# Minibinder mutations against a prophage antirepressor-like protein

The target is a prophage antirepressor-like protein from the Rhizobium/Agrobacterium group, possibly a single domain of it.

Target sequence: MKLLATRTMTIDAHDEDVPVIRLRFVMKPDGSSYFLTSDVGKFLELNNTDTNDCLEILEHWGVPFVQETVTDRGKVIGPVGLITEPDYRKLAVRAADHRASL

Starting binder: QNLILRLIRNWREFGSRGALYFAFDYFIKVLRRRIRRSGGKSKADKRELEKLEALRARVEERPGNIAEIMAEVEKEEEAEQ

Structure prediction before any mutation:
């Protein structure tokens, strides 16, 4: 029995207005990527301040996600929310439209 | 700092299409903020944003060709340095 391990992409453009961002994701054996919803939500500014995650808005918008236990830098964490690459792309568009409607 | 070459490096390090799309979104956000701060006057940032958005569109249209697309763009960007 083997838990999926996160990989972390860290991007720092050294910009005064856009901070460094860290995205944790897991890769399934088929090569597909699943993003941790808490990291995506932070980037898209969708996270609930109480949970530090965006699962409530994903449910409200009907964006599919799963919850799985994973390892992160050797530690078991979870369950964490995971969203597929295609659903991230849809979510990012929806978040931009939502922000524009405010 | 060539953001397109950095994006290509990230693609090769992670091999994840999803991570690639996230990196696009991040660097596009950075360039838009730089352009806004310059009052729309940074021609270099506008050109880089146009290149980045065009690259994103190519990748989205032909996700099976990402490796070929990135190799072509890398050669073009290195030739411009």
């Amino acid at each position: 029995m083997k838990l999926l391990a996160t990989r972390t992409m860290t991007i720092d453009a050294h910009d005064e207005d856009v901070p460094v961002i860290r995205l944790r994701f897991v890769m399934k054996p088929d090569g597909s990527s699943y993003f941790l919803t808490s990291d995506v939500g932070k980037f898209l500014e969708l996270n609930n301040t109480d949970t530090n995650d965006c699962l409530e808005i994903l449910e409200h918008w009907g964006v599919p996600f799963v919850q799985e236990t994973v390892t992160d830098r050797g530690k078991v964490i979870g369950p964490v929310g995971l969203i597929t690459e295609p659903d991230y792309r849809k979510l990012a568009v929806r978040a931009a439209d939502h922000r524009a409607s405010l | 700092q060539n953001l397109i070459l950095r994006l290509i490096r990230n693609w090769r390090e992670f091999g994840s299409r999803g991570a690639l799309y996230f990196a696009f979104d991040y660097f596009i956000k950075v360039l838009r903020r730089r352009i806004r701060r310059s009052g729309g006057k940074s021609k270099a940032d506008k050109r880089e944003l146009e290149k980045l958005e065009a690259l994103r569109a190519r990748v989205e249209e032909r996700p099976g060709n990402i490796a070929e697309i990135m190799a072509e763009v890398e050669k073009e960007e290195e030739a411009e340095q």

Every structure and effect described here comes from a computed prediction of the interface, not from a measurement.

## 1. R33K/R37K

Both arginines sat on the binder's second helix, facing a target loop. R33 lay against target V18, and R37 formed salt bridges with target D15, E16 and D17.

The calculation strongly disfavored the pair. Neither lysine held a steady contact. Lysine keeps the charge but lacks arginine's broad guanidinium group, so charge alone was probably not enough for this acidic loop.

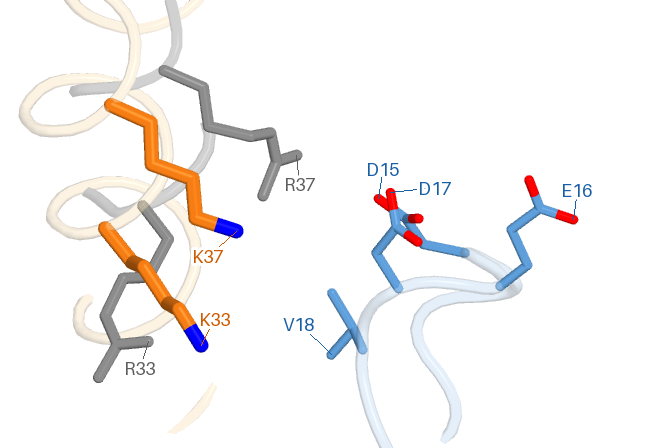
R33K and R37K near target D15, E16, D17 and V18, with old side chains in gray, new ones in orange and target residues in blue. In every panel, a dashed line is a polar contact in that particular model; only those that persist from model to model count as bonds in the text.

## 2. R17N/D25L

On the same helix, binder R17 formed a salt bridge with target E85, while D25 rested on target F43 and hydrogen-bonded to Y88.

This design ranked worse than the start. N17 had no lasting partner, and L25 kept only the contact with target F43. Losing two polar links likely explains the drop, though their shares cannot be separated.

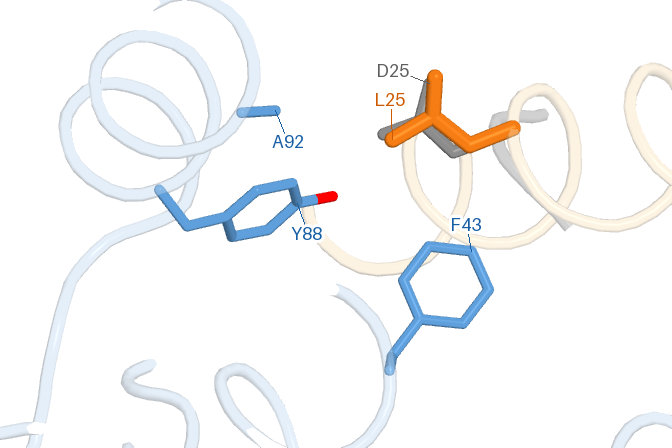
D25L beside target F43, Y88 and A92.

## 3. F14D/V30N

F14, in the binder's first helix, covered target strand residues R7, T8, M9 and F25, and its backbone hydrogen-bonded to R7. Binder V30 sat against target A13, D15 and V18.

The result was a large predicted loss. D14 only grazed target M9 and lost the backbone bond, while N30 touched just V18. Both sites offer nonpolar surface, which small polar side chains probably cover poorly.

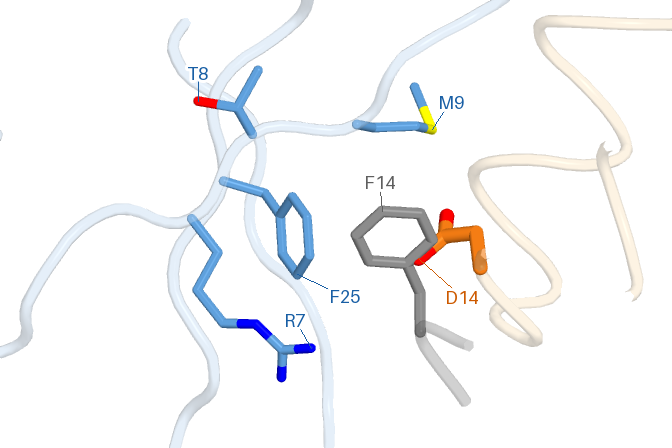
F14D with target R7, T8, M9 and F25.

## 4. S16L/E60D

S16, in the loop between the binder's first two helices, touched target F25 and hydrogen-bonded to S33. E60, on the third helix, only brushed target R89.

The combination was disfavored, even though D60 gained a salt bridge with target R89. L16 moved to target M9, and binder residues 13 and 14 lost their backbone bonds to target R7. Leucine cannot make serine's side-chain hydrogen bond, which may have helped position the loop.

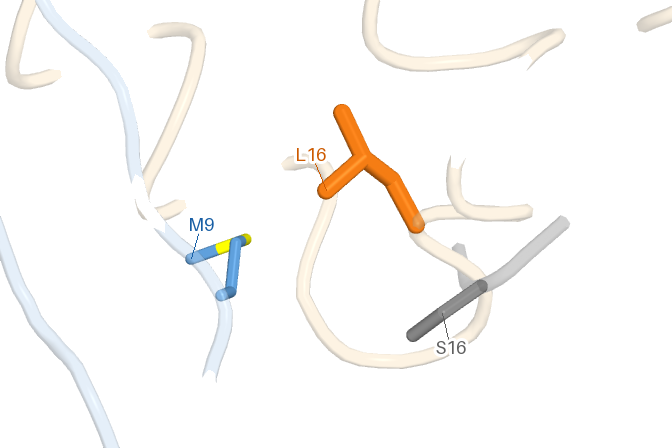
S16L near target M9, with the old binder laid onto the new pose.

## 5. D25T/R37I

These mutations replaced binder D25, the partner of target F43 and Y88, and binder R37, which bridged target D15, E16 and D17.

The design ranked far worse, and the model could not place it reliably. With no contacts to read, one can only infer a cause: isoleucine cannot form salt bridges, and both new residues are beta-branched, which tends to weaken a helix.

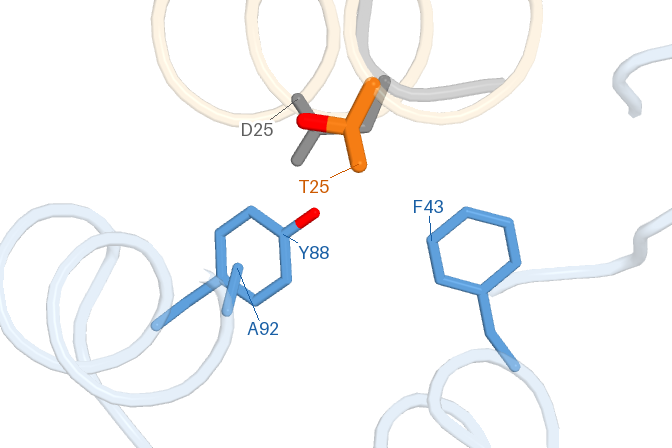
D25T beside target F43, Y88 and A92.

## 6. R6F/F14V

In the binder's first helix, R6 hydrogen-bonded to the backbone of target D12, and F14 lay across target R7, T8, M9 and F25.

A large predicted loss followed. F6 merely skimmed target T10, I11 and D12. V14 kept its backbone bond and still touched target M9 and F25. The missing R6 hydrogen bond and the smaller footprint at 14 are both plausible causes.

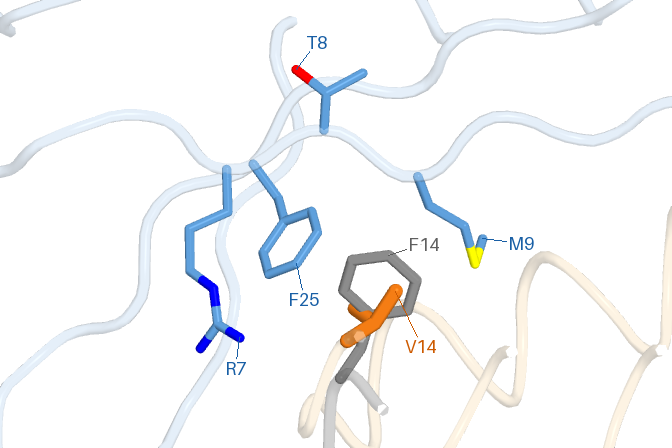
F14V with target R7, T8, M9 and F25.

## 7. R17F/Y26E

Binder R17 paired with target E85. Binder Y26 nestled among target I11, A13, V18, I21 and F43, hydrogen-bonding to the backbone of I11, A13 and P19.

The calculation strongly disfavored this design and gave no dependable pose. Glutamate would put a charge in a mostly nonpolar pocket, and phenylalanine cannot form a salt bridge, so either mutation could be responsible.

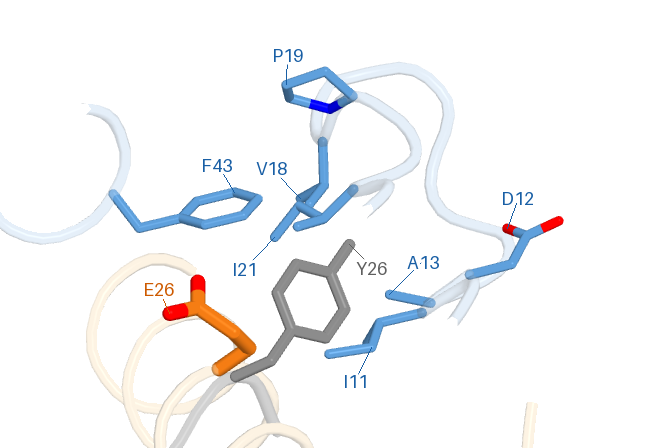
Y26E among target I11, D12, A13, V18, P19, I21 and F43.

## 8. R17G/D25L

Here the binder's R17, which bridged to target E85, became glycine, and D25, next to target F43 and Y88, again became leucine.

This ranked far worse than the start. G17 made no steady contact, and L25 touched only target F43. Design 2 differed only in having asparagine at 17 and lost less, so glycine's flexibility may have further loosened the start of the helix.

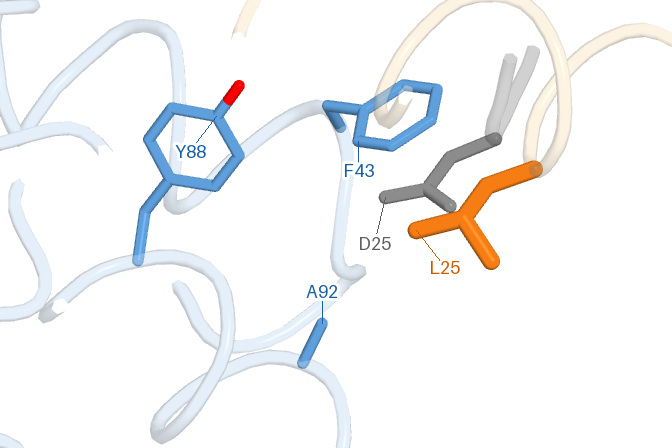
D25L with target F43, Y88 and A92.

## 9. Y21W/R37Q

Binder Y21 leaned on E85 and R89 in a target helix, and binder R37 engaged the acidic target loop at D15, E16 and D17.

The outcome was a predicted loss. W21 kept both contacts and added a hydrogen bond to target E85, but Q37 had no stable partner. The lost salt bridges are a likely cause, although binder residues 14, 16 and 19 also lost contacts with the target's strands.

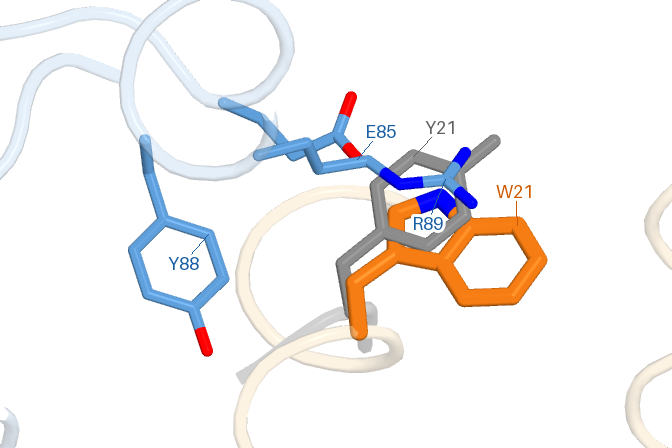
Y21W against target E85, Y88 and R89.

## 10. G18F/A23E

These small residues of the binder's second helix made only glancing contact, G18 with target F35 and E85, and A23 with target M9 and I11.

The pair was heavily disfavored, leaving the binder's placement uncertain. Small residues may let the helix lie close to the target. A bulky ring could obstruct that, and glutamate would face nonpolar side chains.

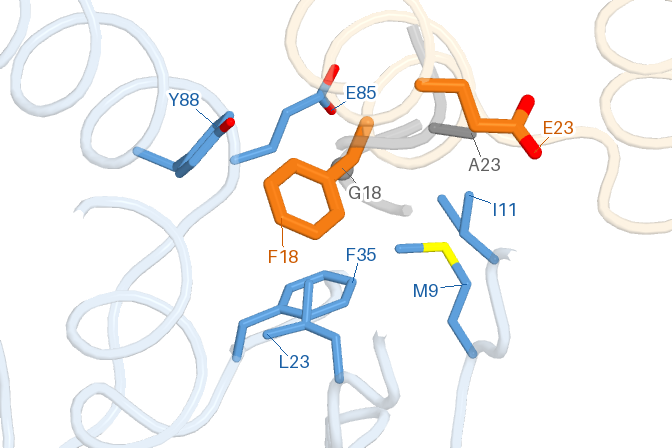
G18F and A23E near target M9, I11, L23, F35, E85 and Y88.

## 11. Y21W/V30R

Binder Y21, beside target E85 and R89, again became tryptophan. The other mutation replaced V30, which sat against target A13, D15 and V18.

The design ranked far worse, with no trustworthy pose. Tryptophan had been accommodated in design 9, so suspicion falls more on V30R. Arginine may be too long for this spot despite the acidic residues nearby.

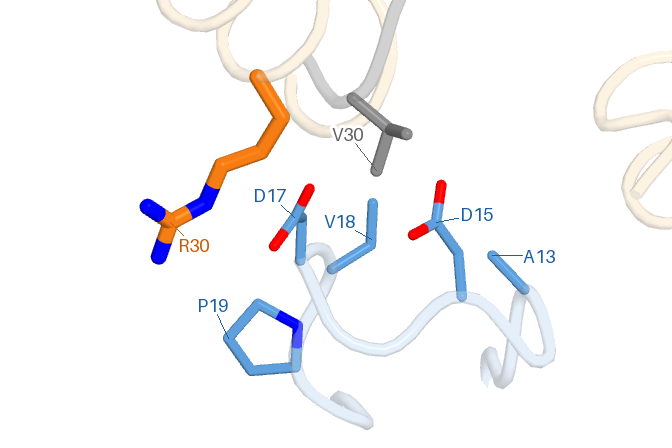
V30R near target A13, D15, D17, V18 and P19.

## 12. E13Y/F14L

Binder E13 and F14 both made backbone hydrogen bonds to target R7, and the F14 ring covered target R7, T8, M9 and F25.

This brought a large predicted loss. Y13 hardly reached target R7, while L14 kept its backbone bond but packed only against M9. The first helix seemed less well seated, though these contacts do not explain the size of the drop.

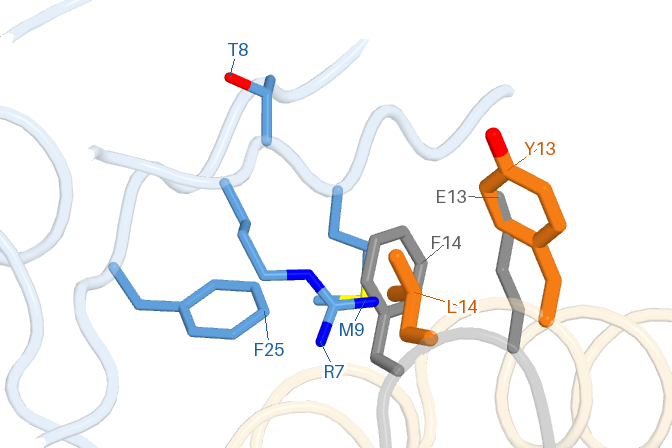
E13Y and F14L with target R7, T8, M9 and F25.

## 13. F14I/A19T

Binder F14 and A19 shared target M9 and F25, approaching from the first and second helices respectively. F14 also touched target R7 and T8.

The calculation favored this design, and it replaced the start as the running best. I14 kept the backbone bond to target R7 and lay against M9, T19 touched M9 and F25, and binder N10 gained contact with target I11.

I14 had much the same contacts as L14 in design 12, so contacts alone do not explain the gain. A smaller residue at 14 and a larger one at 19 may fit well together, but neither was tested alone.

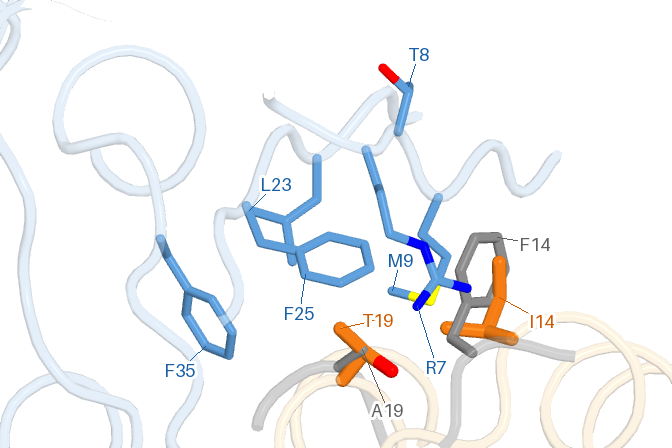
F14I and A19T near target R7, T8, M9, L23, F25 and F35.

## 14. S16N/Y21F

In the running best, binder S16 hydrogen-bonded to target S33 but no longer touched F25. Binder Y21 rested on target E85 and R89.

This ranked better, and both mutations were carried forward. N16 kept the bond to target S33 and regained F25. F21 stayed on target R89, while binder D25 added packing against target Y88. Asparagine probably suits the loop by reaching farther while remaining polar, and the tyrosine hydroxyl appeared dispensable.

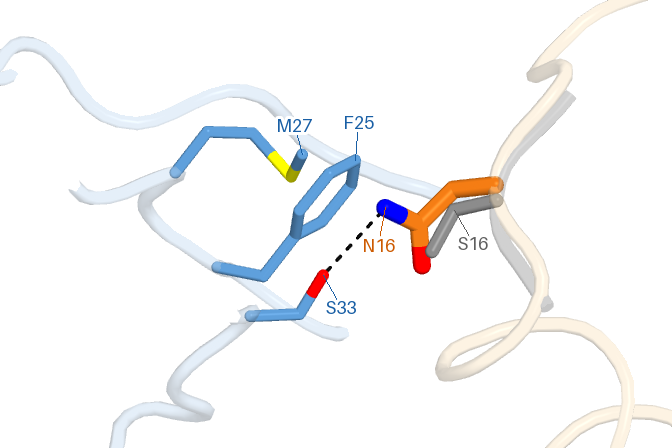
S16N with target F25, M27 and S33.

## 15. I14L/N16V

Binder I14 now touched target M9 and F25 and bonded through its backbone to R7. Binder N16 contacted target F25 and S33.

The design was disfavored relative to the running best. L14 lost target F25, and V16 touched F25 and M27 but gave up the S33 hydrogen bond. As in design 4, a nonpolar residue at 16 accompanied a loss, suggesting that this bond matters, though I14L may have contributed.

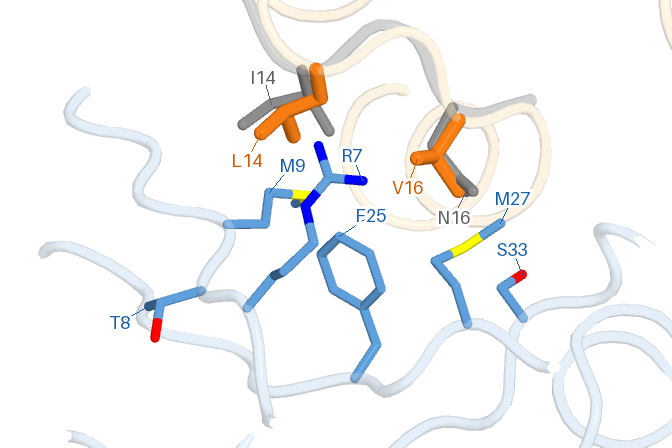
I14L and N16V with target R7, T8, M9, F25, M27 and S33.

## 16. T19A/F22I

Binder T19 lay against target M9 and F25. Binder F22 occupied a hydrophobic patch formed by target M9, I21, L23, F43 and Y88.

The design ranked far worse than the running best. A19 traded target F25 for F35, and I22 gained F35 but lost M9 and I21. Binder R6 and N10 also lost their earlier contacts. Changing both side chains may have shifted how the helices sat on the target.

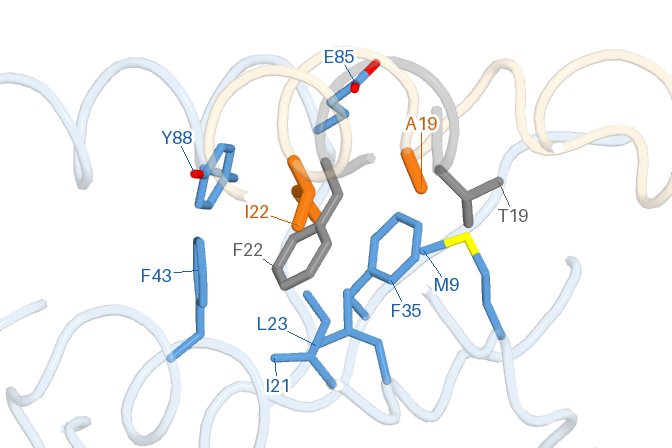
T19A and F22I near target M9, I21, L23, F35, F43, E85 and Y88.

## 17. F22V/G64E

Binder F22 filled the patch of target M9, I21, L23, F43 and Y88. G64, in a binder loop, had no steady contact with the target.

The result was a predicted gain, making this the running best. V22 exchanged target I21 for F35 and kept the other partners, and binder F21 regained target E85. E64 stayed off the interface. Valine may let the helix settle more comfortably, though an indirect effect of G64E cannot be excluded.

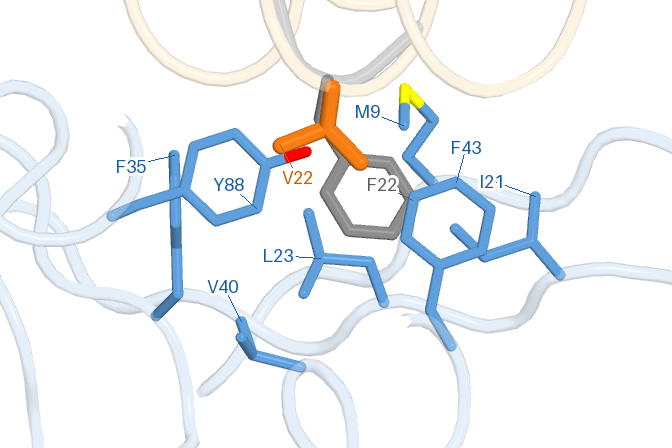
F22V among target M9, I21, L23, F35, V40, F43 and Y88.

## 18. G18L/V22I

Binder G18 lightly touched target S33, F35 and E85, and binder V22 sat against target M9, L23, F35, F43 and Y88.

The calculation strongly disfavored the pair. L18 pressed on target S33, Y34, F35 and E85, and I22 kept valine's partners. However, binder N10, I14 and N16 each lost an interaction with the target's strands. The added bulk may have levered that part of the binder away, consistent with the loss in design 10.

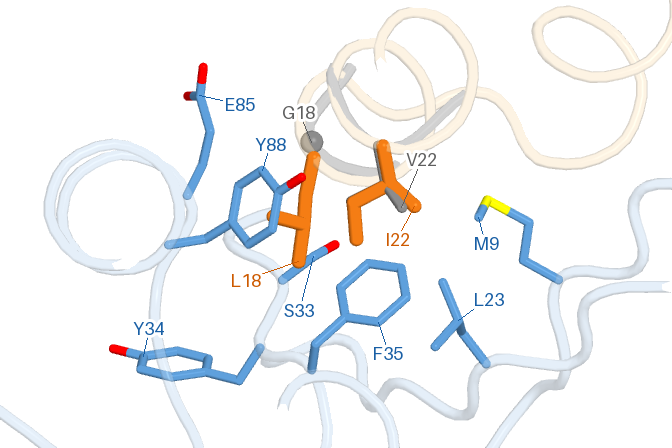
G18L and V22I near target M9, L23, S33, Y34, F35, E85 and Y88.

## What the predictions favor

Design 17 was the best overall, carrying F14I/S16N/A19T/Y21F/F22V/G64E. It ranked far better than the start and had a confidently predicted interface.

Final binder: QNLILRLIRNWREIGNRGTLFVAFDYFIKVLRRRIRRSGGKSKADKRELEKLEALRARVEERPENIAEIMAEVEKEEEAEQ

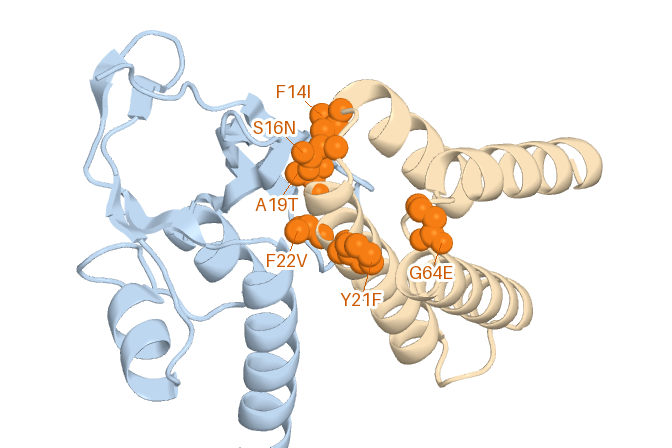
The final complex, with the target in pale blue, the binder in pale orange and side chains that differ from the start as orange spheres.

Because mutations came in pairs, preferences at single positions are inferences. The predictions favor compact side chains over the target's hydrophobic strands: binder I14 and T19 against target M9 and F25, and V22 against M9, L23 and F35, plus helical F43 and Y88. Binder Y26 supplies a ring and a hydrogen bond in the neighboring pocket, F21 rests on target E85 and R89, and V30 gives a small nonpolar contact with the target loop.

Around this core, the predictions favor keeping the binder's polar links: R6 to the backbone of target D12, N16 to S33, R17 to E85, D25 to Y88, and R37 to D15, E16 and D17, with R33 alongside on V18.

The disfavored designs suggest avoiding bulk at binder position 18, acidic residues at 14, 23 and 26, nonpolar residues at 16, and isoleucine at 22. They also argue against replacing V30 with a polar residue or giving up the interface arginines, even for lysine.